# Shaping a minibinder against flap endonuclease Xni

The starting design was a 63-residue, three-helix minibinder, modelled against a helical patch and the C-terminal tail of flap endonuclease Xni from *Pseudoalteromonas*.

Target sequence: MMYFLLIDALNLIRRIYAVCESQHGSDSDAAIEAALQRTSNAINKLMHQYQPHYAVAAFDGQSSWRHAYYPDYKISRKPMPERLKTNLGRFAHAFHAAQISSLSVDNEEADDVLATLASKAPQTMQCIIVSTDKGYLPLLSEQIKVYDYFGKSFRDAQQVQDKYGVSVAQLTQYFALVGDKTNDIPGVNGIGIKSAKALLTQYDSVQHALAQAPENKIQRQLTDNLPQYVRALHLVSLRCDIDLGVSLKQFRVHNGAQQIVLPPHSASQSSAKPGILS

Starting design: MDFSKLSPKERKYHKKLIKALFKEGLLYFPGFKKGKEPTEEELDEFFKEHGDEFKEFLEEALK

Co-folded model of the target and the binder:
């Protein structure tokens, strides 16, 4: 089995650093040094566990198109601690020392970059996305797995069904209907968890529910607030279509790890056709 | 969906959805200003020229 290990670098680093601050003191050099050691150990455990042929550590770019599109996106998130920010290069080097290239793309978030790489991987590969972020769960397939390093377990379709009451295929629509509080994305007014599950159970998809004029209260609430749904859907959906201009060869383990920093790719839809503004 | 086969009620419904998206700046197409609600004449012309493309747009925007 050929593995492509795709690491959400800041998800791993920030969670480790938070623990190290609680153990060694907030905003301390001791917390940074402990976090570097624990990050290096985590990387080595992942490399040993999967023995991947390909690996990448994705970092967020300097900006996010989601924040430009919706200013309140992630507004309640605590900023990255300044000491961690000034030491990020040392954390990137921990990946490089393990033969894992780092990748960032200006104006793109790491999760979109990883979703793009996983979606474009050859079908002979198994993609292992390493993150605790529920935002990756819609990508679950026979080829794409999500691994929680801290829980030491894979997330799977049964867990999605158990937790959300919908299928993997419905999950992005579910998040757009109810919203995503972890990223400060509001859902559709008047549609909560119970209504969203009922709508998706009855119609299978929001597209099907909108194909005809409403015949019930939930459909009417959705159609009366369609812009809220479209905006939320745009925000919660991972991009799988970024033109990165990279080849899989660049991520081969033992080909020499590099820091790859790419400029913005503004491949907006250009044509006489209608589209969604992004 | 085939817009030439829509009943008057279905056309009115779909025009309502399009106007809502335009008003919020979530929909664009050539010749229209961002965020400005289109006129009924502009919508009728749009459906004549882009009906099939609009079907694809809705499917993409809502999936």
């Amino acid at each position: 089995m050929m593995y492509f290990l795709l690491i959400d670098a800041l998800n791993l680093i920030r969670r480790i650093y938070a623990v190290c601050e609680s153990q060694h003191g907030s905003d301390s050099d001791a917390a940074i040094e402990a976090a570097l050691q624990r990050t290096s150990n985590a990387i080595n455990k992942l490399m040993h566990q999967y023995q991947p042929h390909y690996a990448v550590a994705a970092f967020d770019g300097q900006s996010s198109w989601r924040h430009a599109y919706y200013p309140d996106y992630k507004i309640s998130r605590k900023p990255m601690p300044e000491r961690l920010k000034t030491n990020l290069g040392r954390f990137a080097h921990a990946f490089h020392a393990a033969q894992i290239s780092s990748l960032s793309v200006d104006n793109e978030e790491a999760d979109d970059v990883l979703a793009t790489l996983a979606s474009k991987a050859p079908q002979t590969m198994q993609c292992i996305i390493v993150s605790t972020d529920k935002g990756y769960l819609p990508l679950l397939s026979e080829q794409i797995k999500v691994y929680d390093y801290f829980g030491k377990s894979f997330r799977d379709a049964q867990q999605v069904q158990d937790k959300y009451g919908v299928s993997v295929a419905q999950l992005t629509q579910y998040f757009a209907l109810v919203g995503d509080k972890t990223n400060d994305i509001p859902g559709v007014n008047g549609i909560g968890i119970k209504s969203a599950k009922a709508l998706l159970t009855q119609y299978d998809s929001v597209q099907h529910a909108l194909a005809q004029a409403p015949e019930n209260k939930i459909q009417r609430q959705l159609t009366d607030n369609l812009p809220q749904y479209v905006r939320a859907l745009h925000l919660v959906s991972l991009r799988c279509d970024i033109d990165l201009g990279v080849s899989l060869k660049q991520f081969r383990v033992h080909n020499g790890a590099q820091q790859i920093v790419l400029p913005p790719h503004s491949a907006s839809q250009s044509s006489a056709k209608p589209g969604i503004l992004s | 969906m085939d817009f030439s086969k829509l009943s008057p009620k279905e056309r009115k419904y779909h025009k309502k959805l399009i106007k809502a998206l335009f008003k919020e700046g979530l929909l664009y197409f050539p010749g229209f200003k961002k965020g400005k609600e289109p006129t009924e004449e502009e919508l009728d012309e749009f459906f004549k020229e882009h009906g099939d493309e609009f079907k694809e747009f809705l499917e993409e925007a809502l999936k």

The binder's first helix lay along target Leu210 to Pro214 and Asp224 to Arg231. The following loop met the target's tail, Ser271 to Leu277, and the third helix reached both that tail and target Gln207. Every structure and effect described here came from comparing computed models, not from measurement.

## The binder's loop and first helix

Round 1 tried p.Phe29Asp, at a loop residue that rested on target Pro274. Taken on its own, it was predicted to disfavor binding and was dropped. The variant could not be placed reliably; a carboxylate was probably a poor partner for the nonpolar proline ring.

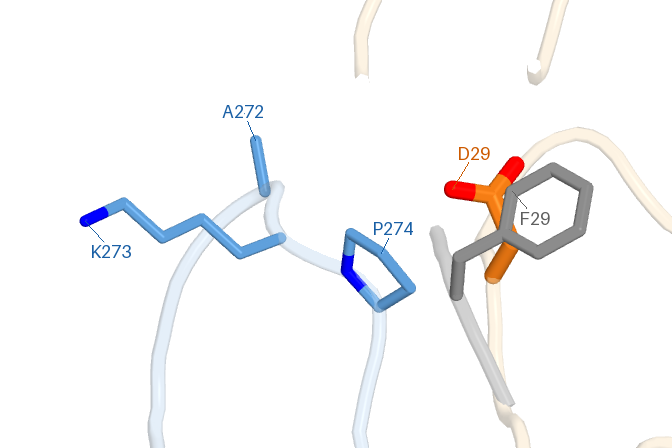
The p.Phe29Asp replacement laid onto the earlier pose near target Pro274, with the old side chain gray, the new one orange and target residues blue. Only one of the repeated predictions is pictured each time, with dashes for its possible hydrogen bonds; some don't hold up in repeat predictions, and the text doesn't count them.

Round 2 introduced p.Tyr13His in the first helix, where tyrosine hydrogen-bonded to the backbone of target Leu210 and Gln212 and packed against those residues, Ala213 and Pro214. In this binder it greatly improved predicted binding and was kept. Histidine preserved the hydrogen bonds and all the packing except on Leu210. Binder Lys9 and Glu10 now reached the same target loop, while some contacts of the binder's loop faded. The smaller ring may have let the helix settle closer.

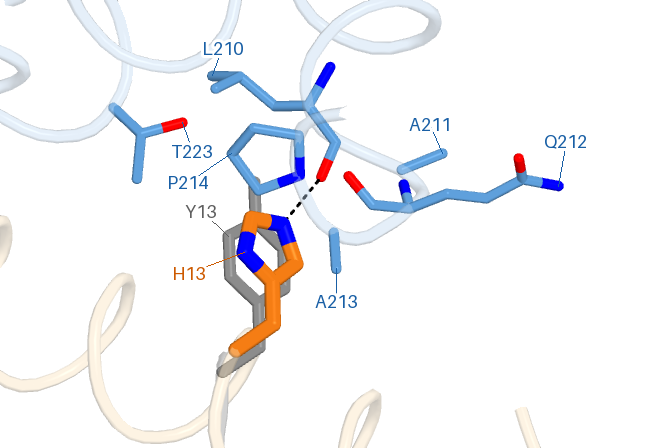
The p.Tyr13His replacement beside target Leu210 to Pro214.

Round 3 tested p.Arg11Lys/p.Phe22Leu, at first-helix positions without lasting target contacts. The pair was a predicted loss for binding and was discarded. Neither new residue engaged the target. Binder His13 gained target Thr223, but other contacts disappeared, including binder Glu24's hydrogen bond to target Tyr69, suggesting an indirect shift in seating.

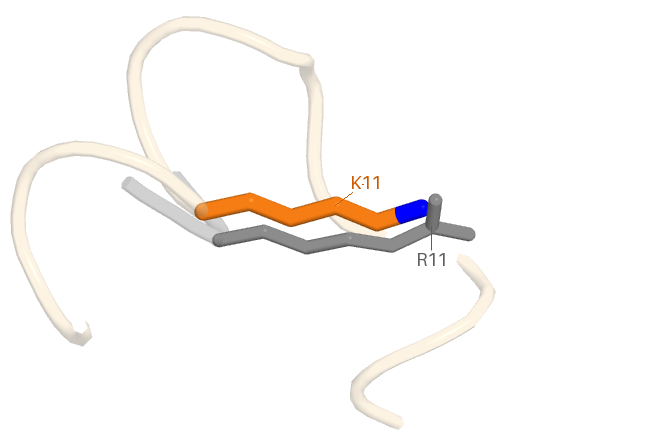
The p.Arg11Lys replacement, with no target residue near enough to draw.

## The target's helical patch and tail

Round 4 combined p.Leu17Ile/p.Glu24Val/p.Pro30Leu/p.His50Phe. In the first helix, Leu17 touched target Leu210 and Leu226, while Glu24 bonded to target Tyr69 and lay against Pro227 and Val230. The loop's Pro30 met target Ala272 to Pro274, and the second helix's His50 met Pro274. The mutant was expected to bind far less avidly than the best design so far and was rejected. No dependable pose emerged, and no single replacement could be blamed.

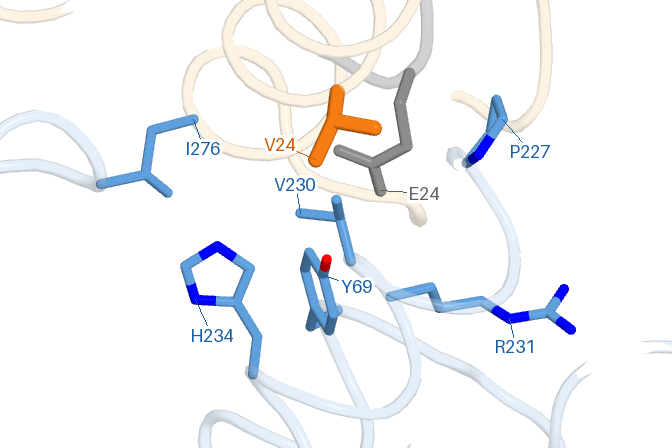
The p.Glu24Val replacement near target Tyr69, Pro227 and Val230.

Round 5 made p.Leu17Val, shortening the side chain that met target Leu210 and Leu226. By itself, it appeared in the models to disfavor binding strongly and was not kept. Its placement was uncertain; in this sequence, leucine's longer nonpolar reach may have helped seat the helix.

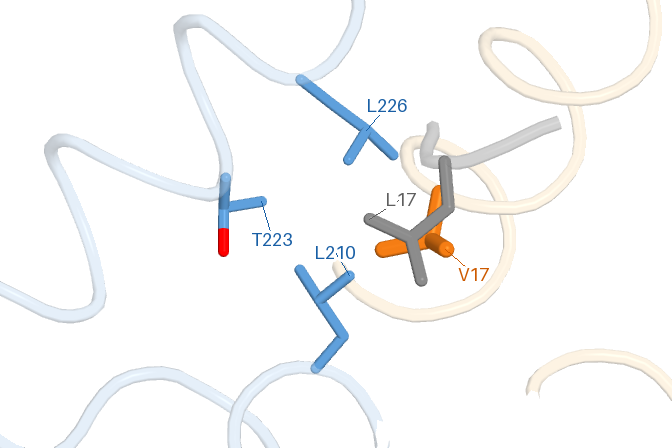
The p.Leu17Val replacement facing target Leu210, Thr223 and Leu226.

Round 6 tried p.His50Met, where the ring lay against target Pro274. Introduced into this binder, it severely impaired predicted binding and was set aside. The complex had no well-defined arrangement, perhaps because a flexible chain could not reproduce the fit of a flat ring against proline.

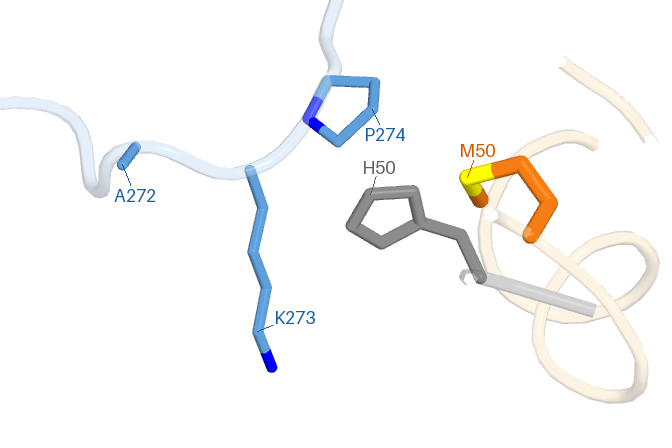
The p.His50Met replacement near target Ala272, Lys273 and Pro274.

Round 7 paired p.Leu17Val/p.Glu53Lys. Leu17 contacted target Leu210 and Leu226, and Glu53, in the loop before the third helix, contacted target Pro274. The pair was a computed gain for binding, and both were carried forward. Val17 only grazed target Leu210, Thr223 and Leu226, and Lys53 had no regular partner. Binder Phe54 and Lys55 gained target Ala211 and binder His13 gained target Thr223, while binder Glu10 and His14 lost contacts. Since valine alone had fared badly on the same background, Lys53 made the difference, possibly by loosening the hold on the tail and allowing a seating that suited valine.

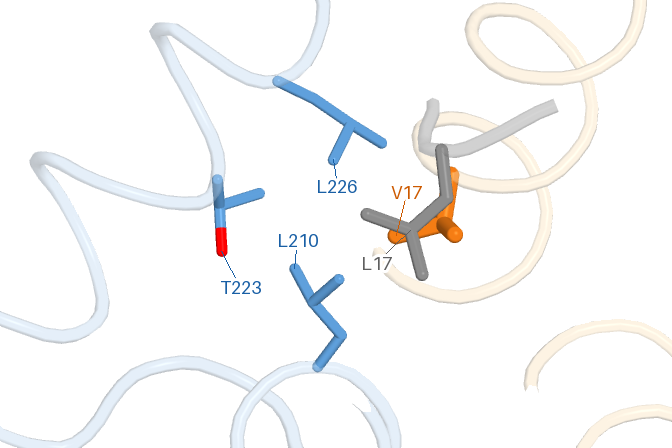
The p.Leu17Val replacement among target Leu210, Thr223 and Leu226.

## Around target Gln207 and Val230

Round 8 tested p.Glu24Arg/p.Glu59Gly. Glu24 lay on target Pro227 and Val230, and the third helix's Glu59 on target Gln207. This mutant was predicted to bind much less avidly than the best design so far and was dropped. It found no convincing pose. Charge reversal near target Arg231 or glycine's tendency to loosen helices could each have contributed.

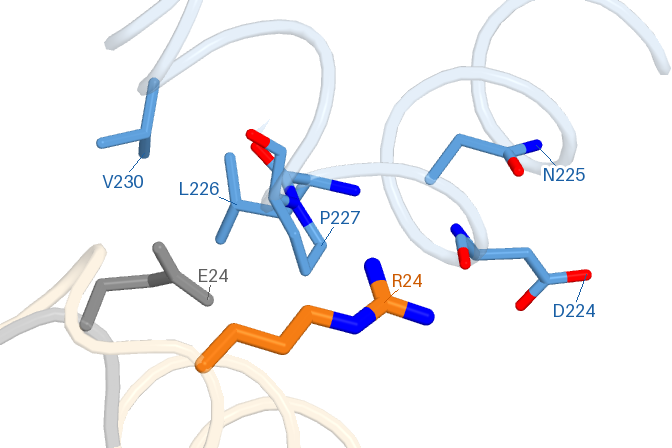
The p.Glu24Arg replacement laid onto the earlier pose near target Pro227 and Val230.

Round 9 introduced p.Leu26Glu/p.Glu60Asp. The loop's Leu26 touched target Val230; the third helix's Glu60 had no stable contact. Together, the replacements appeared to disfavor modelled binding and were not retained. Glu26 still met Val230 and added a hydrogen bond to target His234, while Asp60 brushed target Pro274. That bond may not have repaid placing a charge beside valine, or aspartate's poor fit in helices.

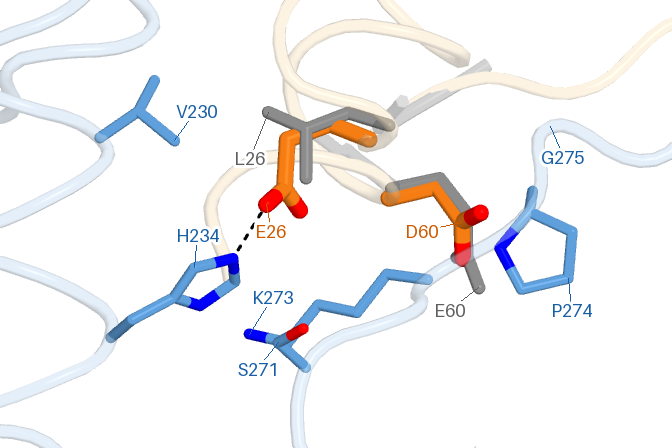
The p.Leu26Glu/p.Glu60Asp replacements with target Val230, His234 and Pro274.

Round 10 made p.Glu60Leu/p.Leu62Met. Glu60 lacked a steady partner, whereas Leu62 nestled against target Gln207, Tyr229 and Leu233, its backbone hydrogen-bonded to Gln207. In this binder the pair sharply impaired computed binding and was discarded. No trustworthy pose remained to show whether an exposed leucine or a more flexible methionine was responsible.

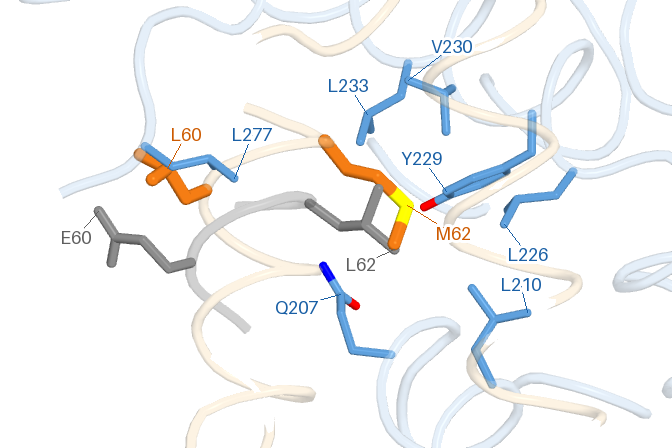
The p.Glu60Leu/p.Leu62Met replacements with target Gln207, Tyr229 and Leu233.

## The first helix's face and its margins

Round 11 tried p.Ala20Val, where the first helix only just reached target Leu226. It was a predicted gain for binding and joined the design. Valine packed against target Leu226 and Pro227, and binder Glu10 regained contact with target Ala213. The added methyl groups probably filled spare room over this nonpolar surface.

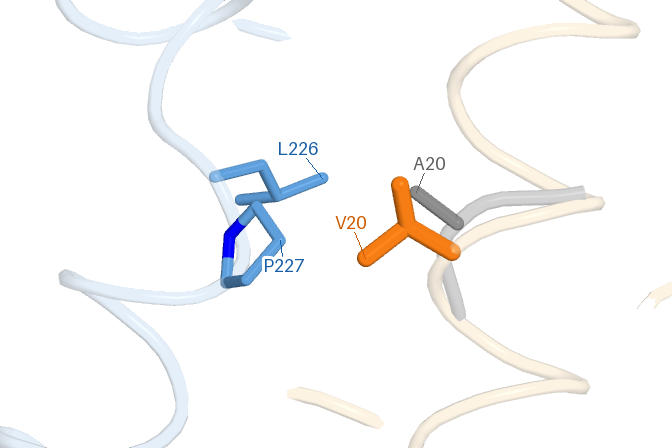
The p.Ala20Val replacement beside target Leu226 and Pro227.

Round 12 tested p.Lys34Val, at a loop position by then without persistent target contact. The mutant was expected to bind about as well as the best design so far, which stayed unchanged. Valine also found no partner, which likely explained the indifference.

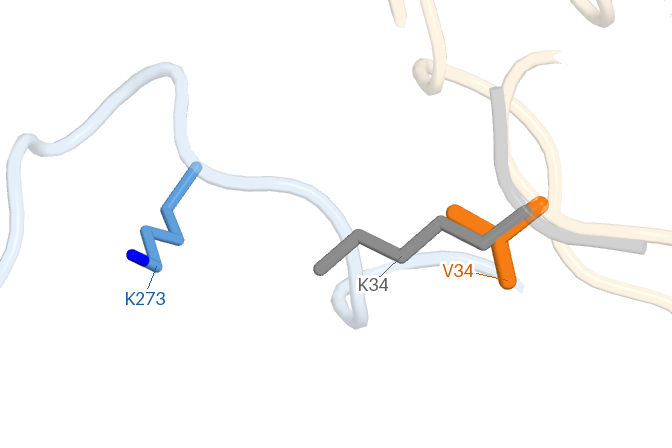
The p.Lys34Val replacement with target Lys273.

Round 13 introduced p.Lys16Asn, at a first-helix lysine that lay against target Thr223 and formed a salt bridge with target Asp224. Taken alone, it was predicted to disfavor binding, so lysine stayed. Asparagine held neither contact, and binder His13 also lost Thr223, although binder Phe29 gained target Leu277. The short, neutral side chain presumably lacked the necessary reach and charge.

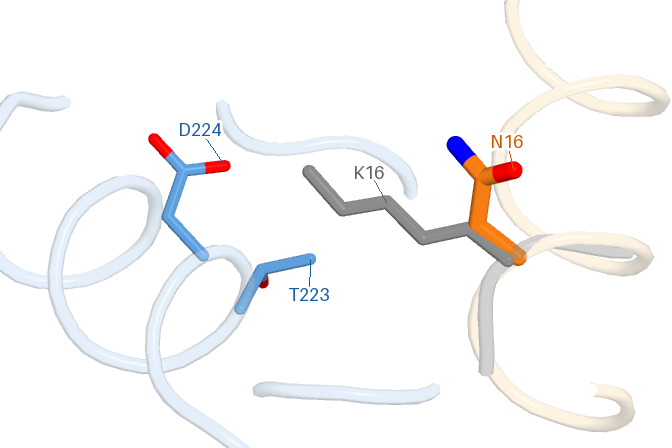
The p.Lys16Asn replacement near target Thr223 and Asp224.

Round 14 combined p.Glu10Ala/p.Lys23Tyr/p.Leu26Ala/p.Lys48Ala. Glu10 touched target Gln212 and Ala213, bonding to the latter's backbone, and Leu26 touched target Val230. Lys23 and Lys48, in the first and second helices, had no consistent target partners. Introduced together, the replacements improved predicted binding and were kept. Ala26 merely skimmed Val230 and the others made no lasting contact, so the contacts did not explain the gain.

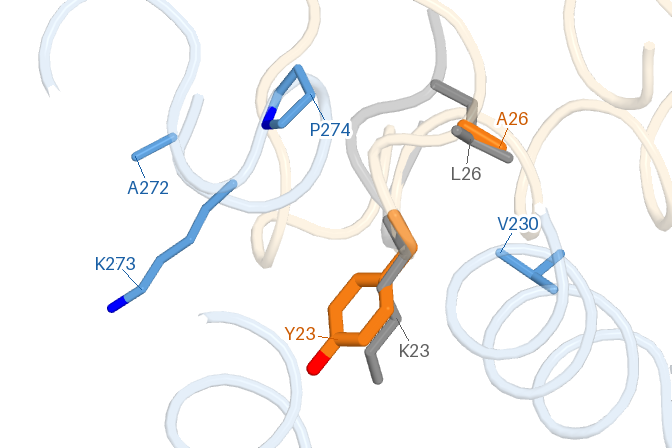
The p.Lys23Tyr/p.Leu26Ala replacements with target Val230 and Ala272 to Pro274.

## The interface as a whole

The best design overall carried p.Glu10Ala/p.Tyr13His/p.Leu17Val/p.Ala20Val/p.Lys23Tyr/p.Leu26Ala/p.Lys48Ala/p.Glu53Lys and was predicted to bind far better than the start. Its confidently modelled interface no longer included the target's tail.

Final design: MDFSKLSPKARKHHKKVIKVLFYEGALYFPGFKKGKEPTEEELDEFFAEHGDKFKEFLEEALK

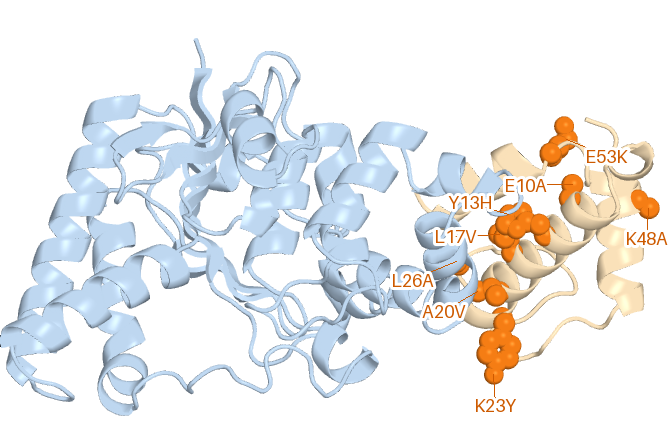
The final complex, with the target pale blue, the binder pale orange and side chains that differ from the start as orange spheres.

Along the binder's first helix, the predictions favored histidine at 13 to hydrogen-bond with the backbone of target Leu210 and Gln212, a long positive side chain at 16 for target Asp224, and a compact nonpolar one at 20 for target Leu226 and Pro227. Position 17 offered nonpolar contact to Leu226, but valine there was favored only alongside binder Lys53.

The preferred model also kept binder Glu24 over target Pro227 and Val230. From the third helix, Phe54, Lys55, Leu58 and Glu59 covered the patch of target Gln207, Leu210 and Ala211, and Leu62 reached target Tyr229 and Leu233.

The predictions argued against asparagine at binder position 16 and, while the tail was engaged, aspartate at 29 or methionine at 50. They also cautioned against altering 24, 59 or 62, or placing a negative charge at 26, although those changes were tested only in combinations.